The target is a phage tail protein, or one domain of it. The site joins two helical stretches and the loop beside them, and its chemistry is mixed. V8, V13, I15, V34, L38, L41 and L48 offer greasy surface, while K9 and K12 bring positive charge and E35 and E45 negative charge. A binder has to cover the grease without burying a charge that lacks a partner. The binder here is an antibody Fv, a VH and a VL domain, each numbered sequentially along its own chain. Both the structures and the binding outcomes below are computed; nothing has been measured.

Target: MSWTQDDVKRLKVAIASGQLSVRHGDRQVTYQSVEAMLTALDRMESELAAAAPARKPATRRYRFTTLRGF

Starting design: VH: EVQLVESGGGLIQPGGSLRLSCVVSGFTVSDEAISWIRQAPGKGLEWVSVIYFQGTARYADSVKGRFTISRDSSQNTLYLQMNSLRAEDTAVYYCARLTVDTAAWGQGTLVTVSS VL: DIQMTQSPSPLSASVGDRVTITCQASQDIDDFLNWYQQKPGKAPKLLIHDATSLQAGVPSRFSGSGSGTDFTFTISSLQPEDIATYYCQQSWSLTTTFGGGTKVEIK

Modelled complex:
């Protein structure tokens, strides 16, 4: 499974706002706890840092709109 | 409107203890991540600690083992318990709600650690 | 920890000048970078989030650019009320870090 920068941002916003459910692409993921979310975040960030130097700018714009959840 | 108001700063001797308070309004203290950020006189901003919505806390290496972040939902208040204070802990302490794209800061409270 | 290096510091300019501040991250942080303004005796104020997005109510003379490791903050025409210290902040790690700050002064 490959994570995107949008997945990382969505997870960070959910952690900050106290939400256990996060949309990753077409999937809705419900984490067991904030500890599980923090562990997943560390893994996502490590995988992104190791995989490729660049991510697509379009993902950023989509993330901003989705992060508001409205 | 979101407000954060810090209090409890003052002059303390090295090795002493102090508890800072941050009263929040416009959101529930237990529902969101809230941080302590400090600024030594004439210096830059340094993250100190964060507490997340289920109570998990993280600390900067410089304060681990000496500082404890906590909250009281009934009073909608965030705390920073500071033990074994050192001169280098002298700073204005801010509480802040920081997300990836929003920020709300209190006005800060000054802690001076001096003999 | 992700180290954030700001330059220049300090910076002196005249009213009307274009002011440019740069920030370099020790690792790729994509666009997870914010810019703050701090006036003396006040708490920091968020101006720009996600490298380029202006906060509501922030004058359009402020702008940000960059991604990855190199970021730029620009004041297109410096005004007297822009005297402040400016900080970049990485939001990639939940243990956020700030640049050392750039004090902007009027000549």
């Amino acid at each position: 499974m490959s994570w995107t920068q949008d997945d990382v941002k969505r997870l960070k916003v959910a952690i900050a706002s106290g939400q256990l459910s996060v949309r990753h692409g077409d999937r809705q993921v419900t984490y067991q706890s904030v500890e599980a979310m923090l562990t997943a975040l560390d893994r996502m960030e490590s995988e992104l840092a190791a995989a490729a130097p660049a991510r697509k700018p379009a993902t950023r714009r989509y993330r901003f709109t989705t992060l508001r959840g409205f | 409107e979101v407000q954060l108001v810090e209090s409890g700063g003052g002059l303390i001797q090295p090795g002493g203890s102090l508890r800072l308070s941050c009263v929040v309004s416009g959101f529930t203290v237990s529902d969101e991540a809230i941080s302590w950020i400090r600024q030594a006189p004439g210096k830059g901003l340094e993250w100190v600690s964060v507490i997340y919505f289920q109570g998990t806390a993280r600390y900067a290496d410089s304060v681990k083992g000496r500082f404890t972040i906590s909250r009281d939902s009934s009073q909608n208040t965030l705390y920073l318990q500071m033990n074994s204070l050192r001169a280098e802990d002298t700073a204005v302490y801010y509480c802040a709600r920081l997300t990836v794209d929003t920020a709300a800061w209190g006005q800060g409270t000054l802690v001076t650690v001096s003999s | 920890d992700i180290q954030m290096t700001q330059s220049p510091s300090p910076l002196s300019a005249s009213v009307g000048d274009r002011v440019t501040i740069t920030c370099q991250a020790s690792q790729d942080i994509d666009d997870f970078l914010n810019w703050y303004q701090q006036k003396p005796g006040k708490a920091p104020k968020l101006l720009i989030h996600d490298a380029t997005s202006l906060q509501a109510g922030v004058p359009s003379r402020f702008s940000g650019s960059g991604s990855g490791t190199d970021f730029t903050f620009t004041i297109s025409s410096l005004q007297p009320e822009d005297i402040a210290t400016y900080y970049c902040q990485q939001s990639w790690s939940l243990t956020t870090t700030f640049g050392g700050g750039t004090k902007v002064e009027i000549k």

At the start, VH lays Y52 and F53 over the I15/V34 region, and VL sets W92 near Q5, V8, E45 and L48. Each design below is compared with the working design, the best so far.

### Design 1: VL D30V

D30 sits in CDR-L1 and lies against the target's Q5. The edit swaps its acidic side chain for a small greasy one.

The design is predicted to bind better, and V30 joins the working design. V30 still rests on Q5, though the modelled pose shifts. With the same partner before and after, the contacts explain little; an uncharged side chain may simply be cheaper to bury here.

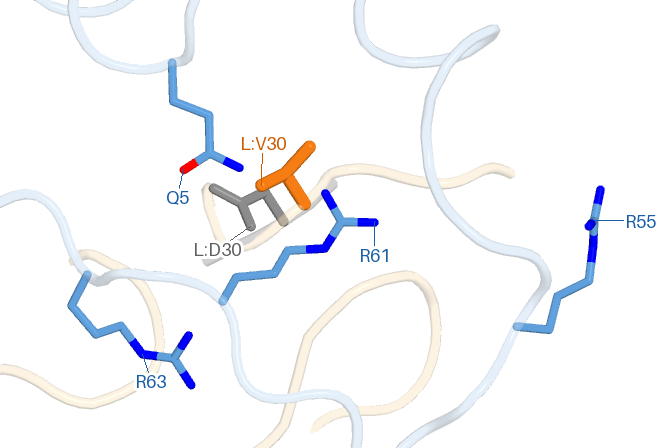
VL D30V beside target residues Q5, R55, R61 and R63, with the old side chain gray, the new one orange and the target blue. The close-ups each come from a single predicted structure, whose polar contacts are dashed; the discussion ignores those that don't recur across predictions.

### Design 2: VL W92M

W92, in CDR-L3, lies over the target's E45 and L48, and its backbone hydrogen-bonds to K12. The edit replaces a broad aromatic ring with a slimmer, flexible chain.

Predicted binding is about the same, so W92 stays. M92 keeps only the contact with E45. VL V30 now reaches L48 and A49, and VH V100 reaches V13, which may make up for the lost ring.

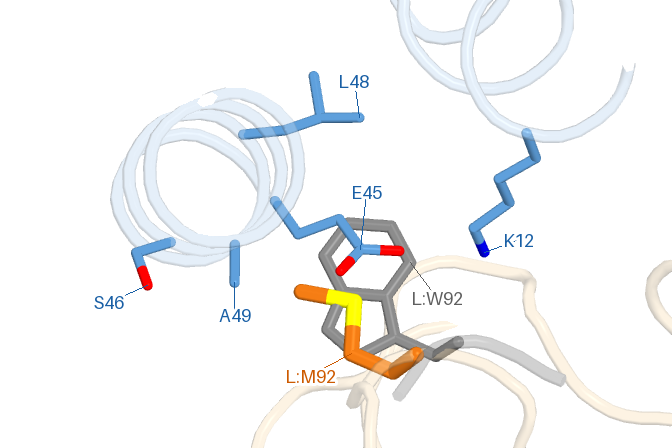
VL W92M near target residues K12, E45, S46, L48 and A49.

### Design 3: VH F53L

F53 sits in CDR-H2 at the heart of the greasy patch, touching the target's I15, G18, L20, V34 and M37. The edit keeps the residue greasy but removes the ring.

This edit is predicted to impair binding severely, and F53 stays. The model no longer finds a dependable placement, so there are no new contacts to read. Leucine probably fills too little of the space the ring occupied.

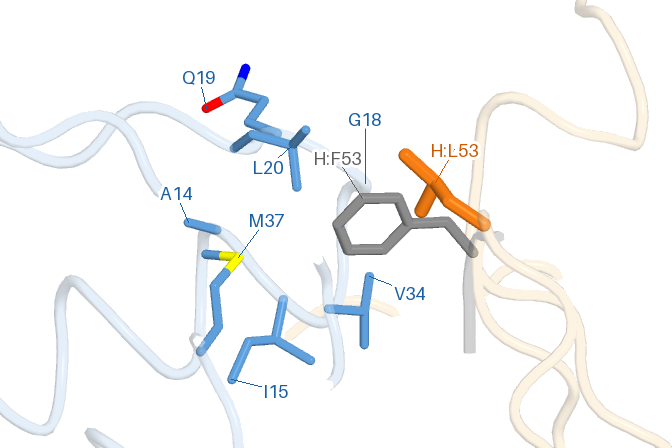
VH F53L near target residues A14, I15, G18, Q19, L20, V34 and M37.

### Design 4: VH D101S + VL T52S

D101 is in CDR-H3 and T52 in CDR-L2. Neither has a lasting contact with the target. Both become serine.

The pair leaves predicted binding essentially unchanged, and the working design stands. The two serines touch nothing steadily either, although VH V100 gains a contact with V13. Edits this far from the target have little to act on.

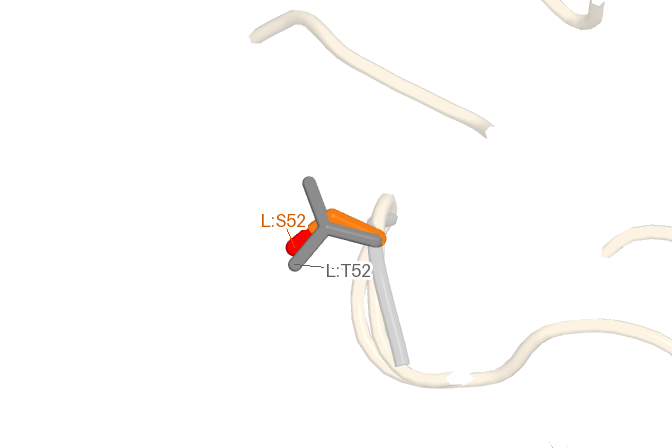
VL T52S, with the old binder laid onto the new pose; no target residue is close enough to be drawn.

### Design 5: VH R58K

R58, in CDR-H2, forms a salt bridge with the target's E35. Lysine keeps the positive charge on a differently shaped side chain.

No real change in binding is predicted, and R58 remains. The pose shifts, K58 only grazes L38, and the salt bridge is gone, while V100 again meets V13. That charge pair probably contributes little net binding, as surface salt bridges often do.

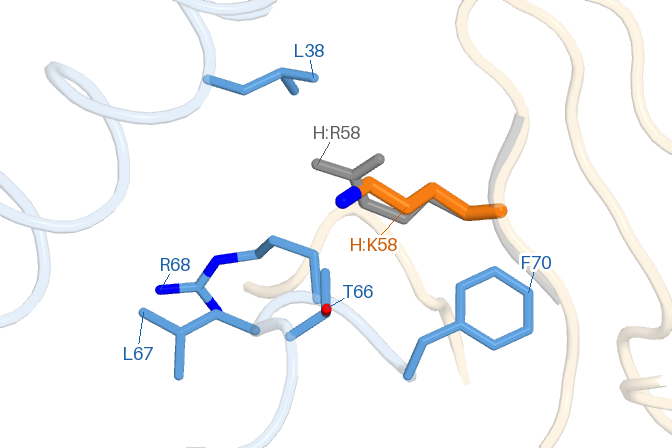
VH R58K near target residues L38, T66, L67, R68 and F70, with the old binder laid onto the new pose.

### Design 6: VH D101S + VL S91Q

D101 again has no steady partner. S91, in CDR-L3, uses its backbone to hydrogen-bond to the target's K12. The edit at S91 lengthens a small polar side chain into a larger polar one.

The result is a predicted tie, and neither edit is kept. Q91 preserves the backbone hydrogen bond through a shift in pose, and V100 touches V13. An uncharged polar side chain seems tolerable here, perhaps because the bond does not depend on it.

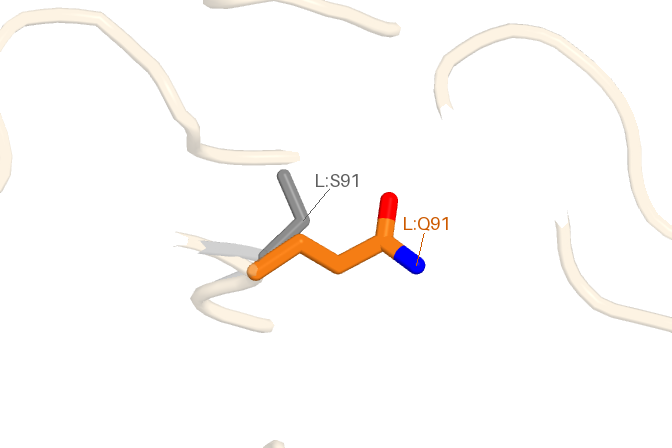
VL S91Q, with the old binder laid onto the new pose; no target residue is close enough to be drawn.

### Design 7: VL W92K + VL L94M

Both positions are in CDR-L3. W92 covers the target's E45 and L48 and has its backbone bond to K12; L94 lies against L38 and L41. One edit trades an aromatic ring for a positive charge, the other one greasy chain for a more flexible one.

Together they are predicted to improve binding, and both are carried forward. K92 keeps the backbone bond but not the packing, M94 keeps L41, and V100 meets V13 in a shifted pose. The contacts do not account for the gain, and the pair cannot be split into separate credits.

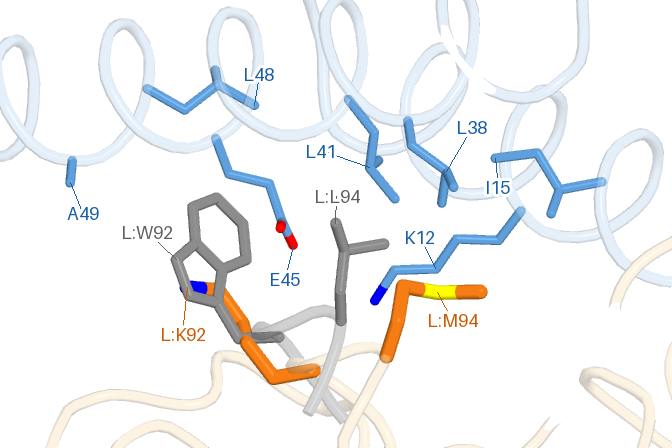
VL W92K and L94M near target residues K12, I15, L38, L41, E45, L48 and A49.

### Design 8: VL D28A + VL K92M

D28, in CDR-L1, has no steady contact. K92 holds its backbone bond to the target's K12. The edits remove one negative and one positive charge.

Predicted binding is about level, so D28 and K92 stay. A28 settles against A49, M92 against E45, and V30 against L48, while VH A33 loses its packing on A16. Gains on the VL side and a loss on the VH side may roughly cancel.

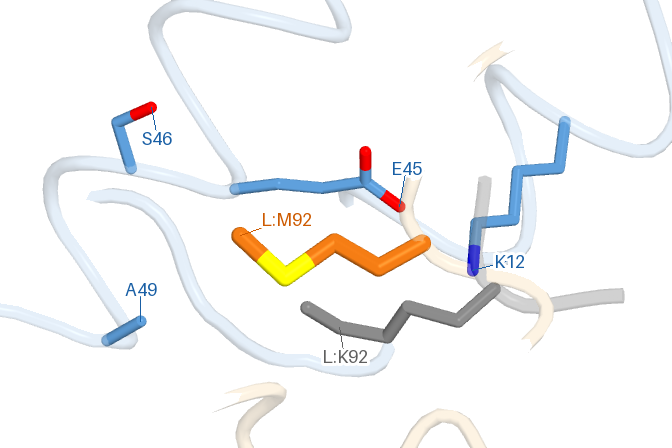
VL K92M near target residues K12, E45, S46 and A49.

### Design 9: VL S91R

S91 still offers its backbone to the target's K12. Arginine puts a long, positively charged side chain at this spot.

The design is predicted to bind far worse, and S91 is retained. No trustworthy pose emerges. Since the uncharged glutamine at this position was tolerated, positive charge close to K12, added to the extra bulk, is a likely culprit.

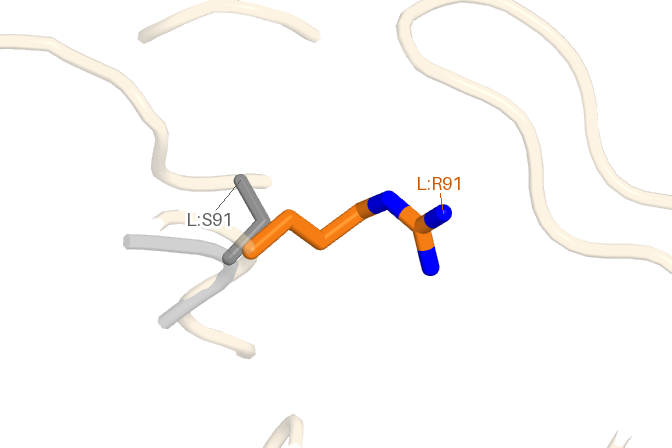
VL S91R, with the variant laid onto the earlier design's pose; no target residue is close enough to be drawn.

### Design 10: VH F53I + VH T99P + VL D31Q

F53 spans the target's I15, G18, L20, V34 and M37. T99, in CDR-H3, merely grazes A16, and D31, in CDR-L1, forms a salt bridge with K9. The edits exchange a ring for a branched chain, bring in a rigid proline and remove a negative charge.

The trio is predicted to impair binding badly, and none of it is kept. The model again fails to settle on a pose. Loss of the ring at F53 is a reasonable suspect, given the leucine result, but the other two edits could share the blame.

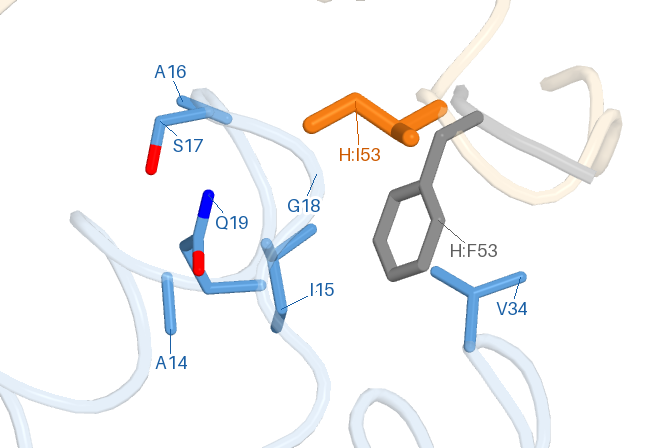
VH F53I near target residues A14, I15, A16, S17, G18, Q19 and V34, with the variant laid onto the earlier design's pose.

### Design 11: VH E32Y + VH T99Y + VL D31M

E32, in CDR-H1, lies against the target's S17. T99 grazes A16, and D31 pairs with K9. Two positions become tyrosine and the third becomes a greasy, flexible methionine.

This combination is predicted to bind better and becomes the working design. Y32 stays on S17, Y99 now rests firmly on A16, and M31 has no steady contact. The larger aromatic surface on VH may outweigh the lost salt bridge, though no single edit can be credited.

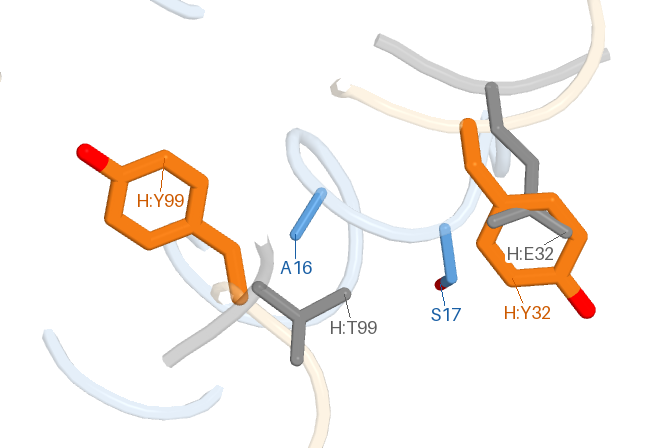
VH T99Y and E32Y near target residues A16 and S17.

### Design 12: VL F32E + VL K92M

F32, in CDR-L1, covers the target's V8, K9 and K12. K92 has its backbone bond to K12 and a salt bridge with E45. The edits place a negative charge where a ring was, and a greasy chain where a positive charge was.

The pair is predicted to improve binding, and both edits are adopted. E32 forms a salt bridge with K12, hydrogen-bonds to Q5 and touches V8; M92 covers V8, E45 and L48. VL Q27 gains a hydrogen bond to E45, V30 reaches L48 and D50 reaches K9, while F53 loses M37 and Y99 loses A16. Opposite charge facing K12 is a plausible source of the gain, but the edits are not separated.

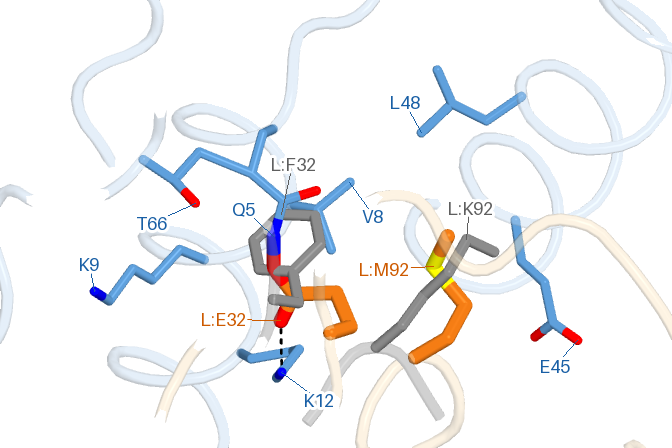
VL F32E and K92M near target residues Q5, V8, K9, K12, E45, L48 and T66.

### Design 13: VH A57T + VL S91N

A57, in CDR-H2, has no steady contact. S91 now makes two hydrogen bonds to the target's K12, one of them through its backbone. The edits add a little bulk at the first position and a larger polar group at the second.

Binding is predicted to be worse, and the working design is unchanged. T57 touches nothing, and N91 keeps only the backbone bond. Q27 loses its bond to E45, and E32 leaves V8 and comes close to E45. Two negative charges drawn together would be unfavorable, whichever edit causes it.

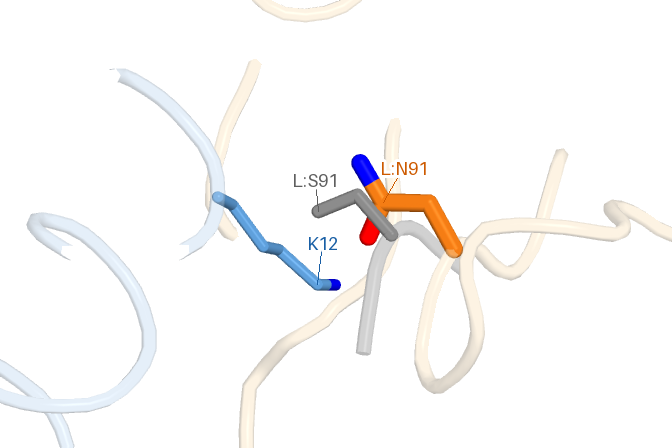
VL S91N near target residue K12.

### Design 14: VL S91N

Here the asparagine is tested alone, against the same pair of hydrogen bonds from S91 to the target's K12.

It is predicted to bind far worse, so S91 stays. N91 retains the backbone bond and loses the other. Q27 releases E45, E32 leaves V8 and D50 leaves K9, even as Y99 gains A16 and S17 and V100 gains V13. The weakened polar network on the VL side may cost more than the new VH packing returns.

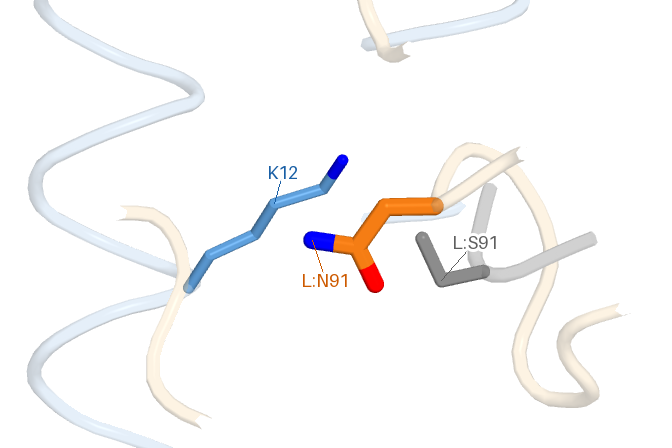
VL S91N near target residue K12.

### Design 15: VH A57T + VH V100I + VL S91N

A57 is without a partner, V100 in CDR-H3 lies on the target's A16 and S17, and S91 has its two bonds to K12. V100I adds a single carbon to a greasy side chain.

The three together are predicted to bind worse, and none is kept. I100 moves onto K9, N91 keeps just the backbone bond, and the Q27–E45 and E32–V8 contacts vanish. Asparagine alone already impairs predicted binding, so the VH edits cannot be judged here.

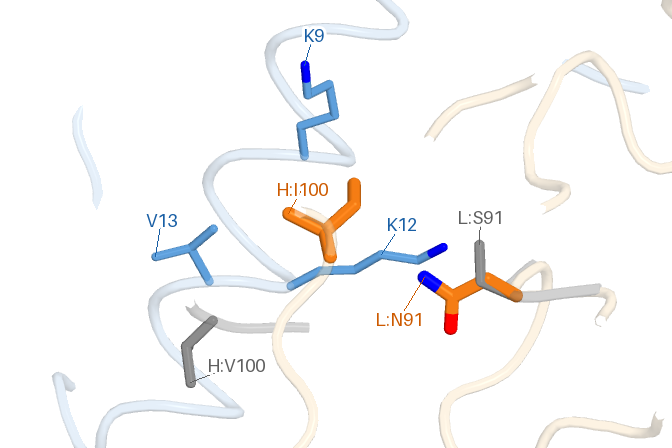
VH V100I and VL S91N near target residues K9, K12 and V13, with the old binder laid onto the new pose.

### Design 16: VL D28A + VL S91N

D28 brushes the target's L48, A49 and A52, and S91 bonds twice to K12. The edits turn a charged residue into a small greasy one and repeat the asparagine.

Predicted binding is about the same, and the working design holds. A28 rests on A49, F53 regains M37, R58 reaches L38 and V30 moves from Q5 to V8. N91 still has only its backbone bond, Q27 loses E45 and E32 loses its bond to Q5. A28's greasy contact may offset part of the asparagine's cost, so losing one bond to K12 need not be decisive.

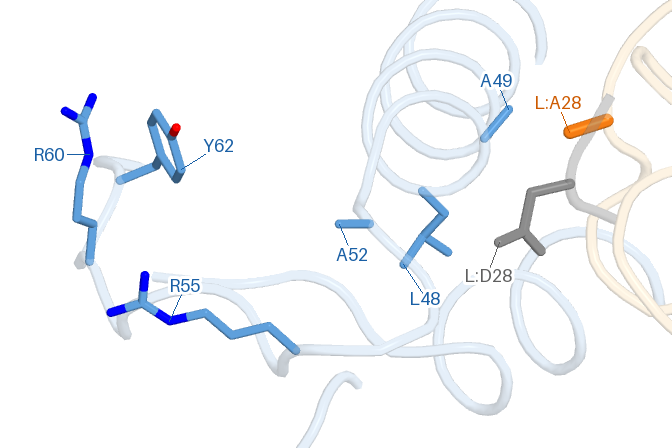
VL D28A near target residues L48, A49, A52, R55, R60 and Y62.

### Design 17: VH V100I + VL S91N

V100 lies against the target's A16 and S17; S91 keeps its double bond partner in K12. Both edits have appeared before, but not as a pair on their own.

The pair is predicted to impair binding strongly and is dropped. I100 finds no steady contact, although Y99 picks up A16. N91 loses one bond to K12, Q27 loses E45, and E32 loses both Q5 and V8. Asparagine alone did as badly, so isoleucine's share remains unknown.

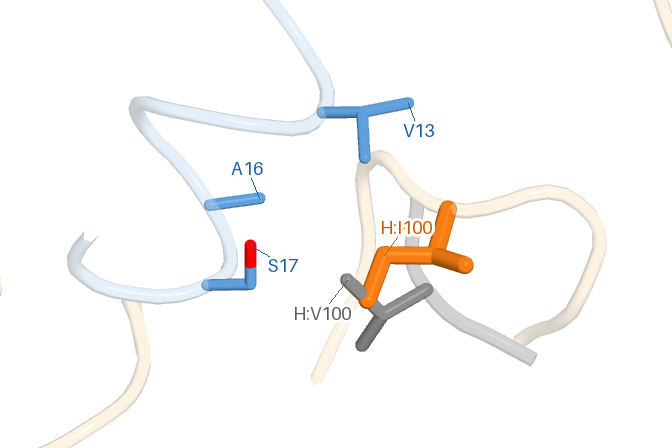
VH V100I near target residues V13, A16 and S17.

### Design 18: VH Q54K + VH T56S + VH Y99F

Q54, in CDR-H2, touches the target's S33 and V34, and its side chain hydrogen-bonds to V34's backbone. T56 both bonds to and packs against E35, while Y99 grazes V13 and A16. The edits bring in a positive charge, trim a methyl group and remove a hydroxyl.

The trio is predicted to bind far worse, and the working design survives. K54 keeps V34 but loses the hydrogen bond, S56 keeps its bond to E35 but not the packing, and F99 grazes the same residues as before. On the VL side, the Q27–E45, E32–V8 and D50–K9 contacts also go. The CDR-H2 losses are a likely part of the cost, though the edits are not separated.

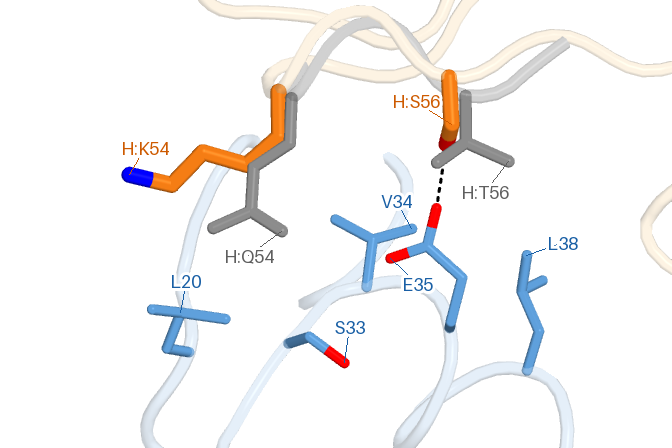
VH Q54K and T56S near target residues L20, S33, V34, E35 and L38.

### The best design

The strongest prediction belongs to design 12, modelled as binding far better than the start. It carries E32Y and T99Y in VH, and D30V, D31M, F32E, W92M and L94M in VL.

Final design: VH: EVQLVESGGGLIQPGGSLRLSCVVSGFTVSDYAISWIRQAPGKGLEWVSVIYFQGTARYADSVKGRFTISRDSSQNTLYLQMNSLRAEDTAVYYCARLYVDTAAWGQGTLVTVSS VL: DIQMTQSPSPLSASVGDRVTITCQASQDIVMELNWYQQKPGKAPKLLIHDATSLQAGVPSRFSGSGSGTDFTFTISSLQPEDIATYYCQQSMSMTTTFGGGTKVEIK

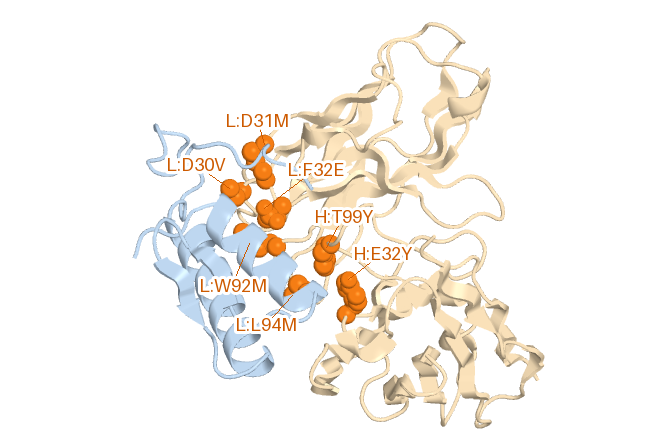
The whole final complex, with the target pale blue, the binder pale orange and the side chains that differ from the start shown as orange spheres.

### What this target wants from a binder

The predictions favor a large aromatic at VH 53, set into the I15/V34 patch. Leucine alone fails there, and isoleucine fails in company. Beside it, Y52 adds greasy contact, while Q54 and T56 supply hydrogen bonds to V34's backbone and to E35. Altering those two together with Y99 is costly, but which change matters most is open.

On the VL side, the clearest single lesson is valine over aspartate at position 30. Glutamate at 32 suits K12, although its benefit is seen only alongside M92. Position 92 tolerates tryptophan, lysine or methionine, depending on its neighbors, and methionine at 94 serves well against L38 and L41.

Position 91 calls for caution. Serine is the safest choice, arginine is strongly disfavored, and glutamine is tolerated in an earlier background. Asparagine is harmful alone, yet roughly neutral beside D28A.

Tyrosines at VH 32 and 99 come with a gain, but only as part of a trio. Salt bridges are not all equal: those from VH R58 to E35 and from VL D31 to K9 can be lost without a predicted penalty in the designs that lose them. The advice the models support is to fill the greasy patch with a ring, face K12 with negative charge, and avoid placing positive charge beside it.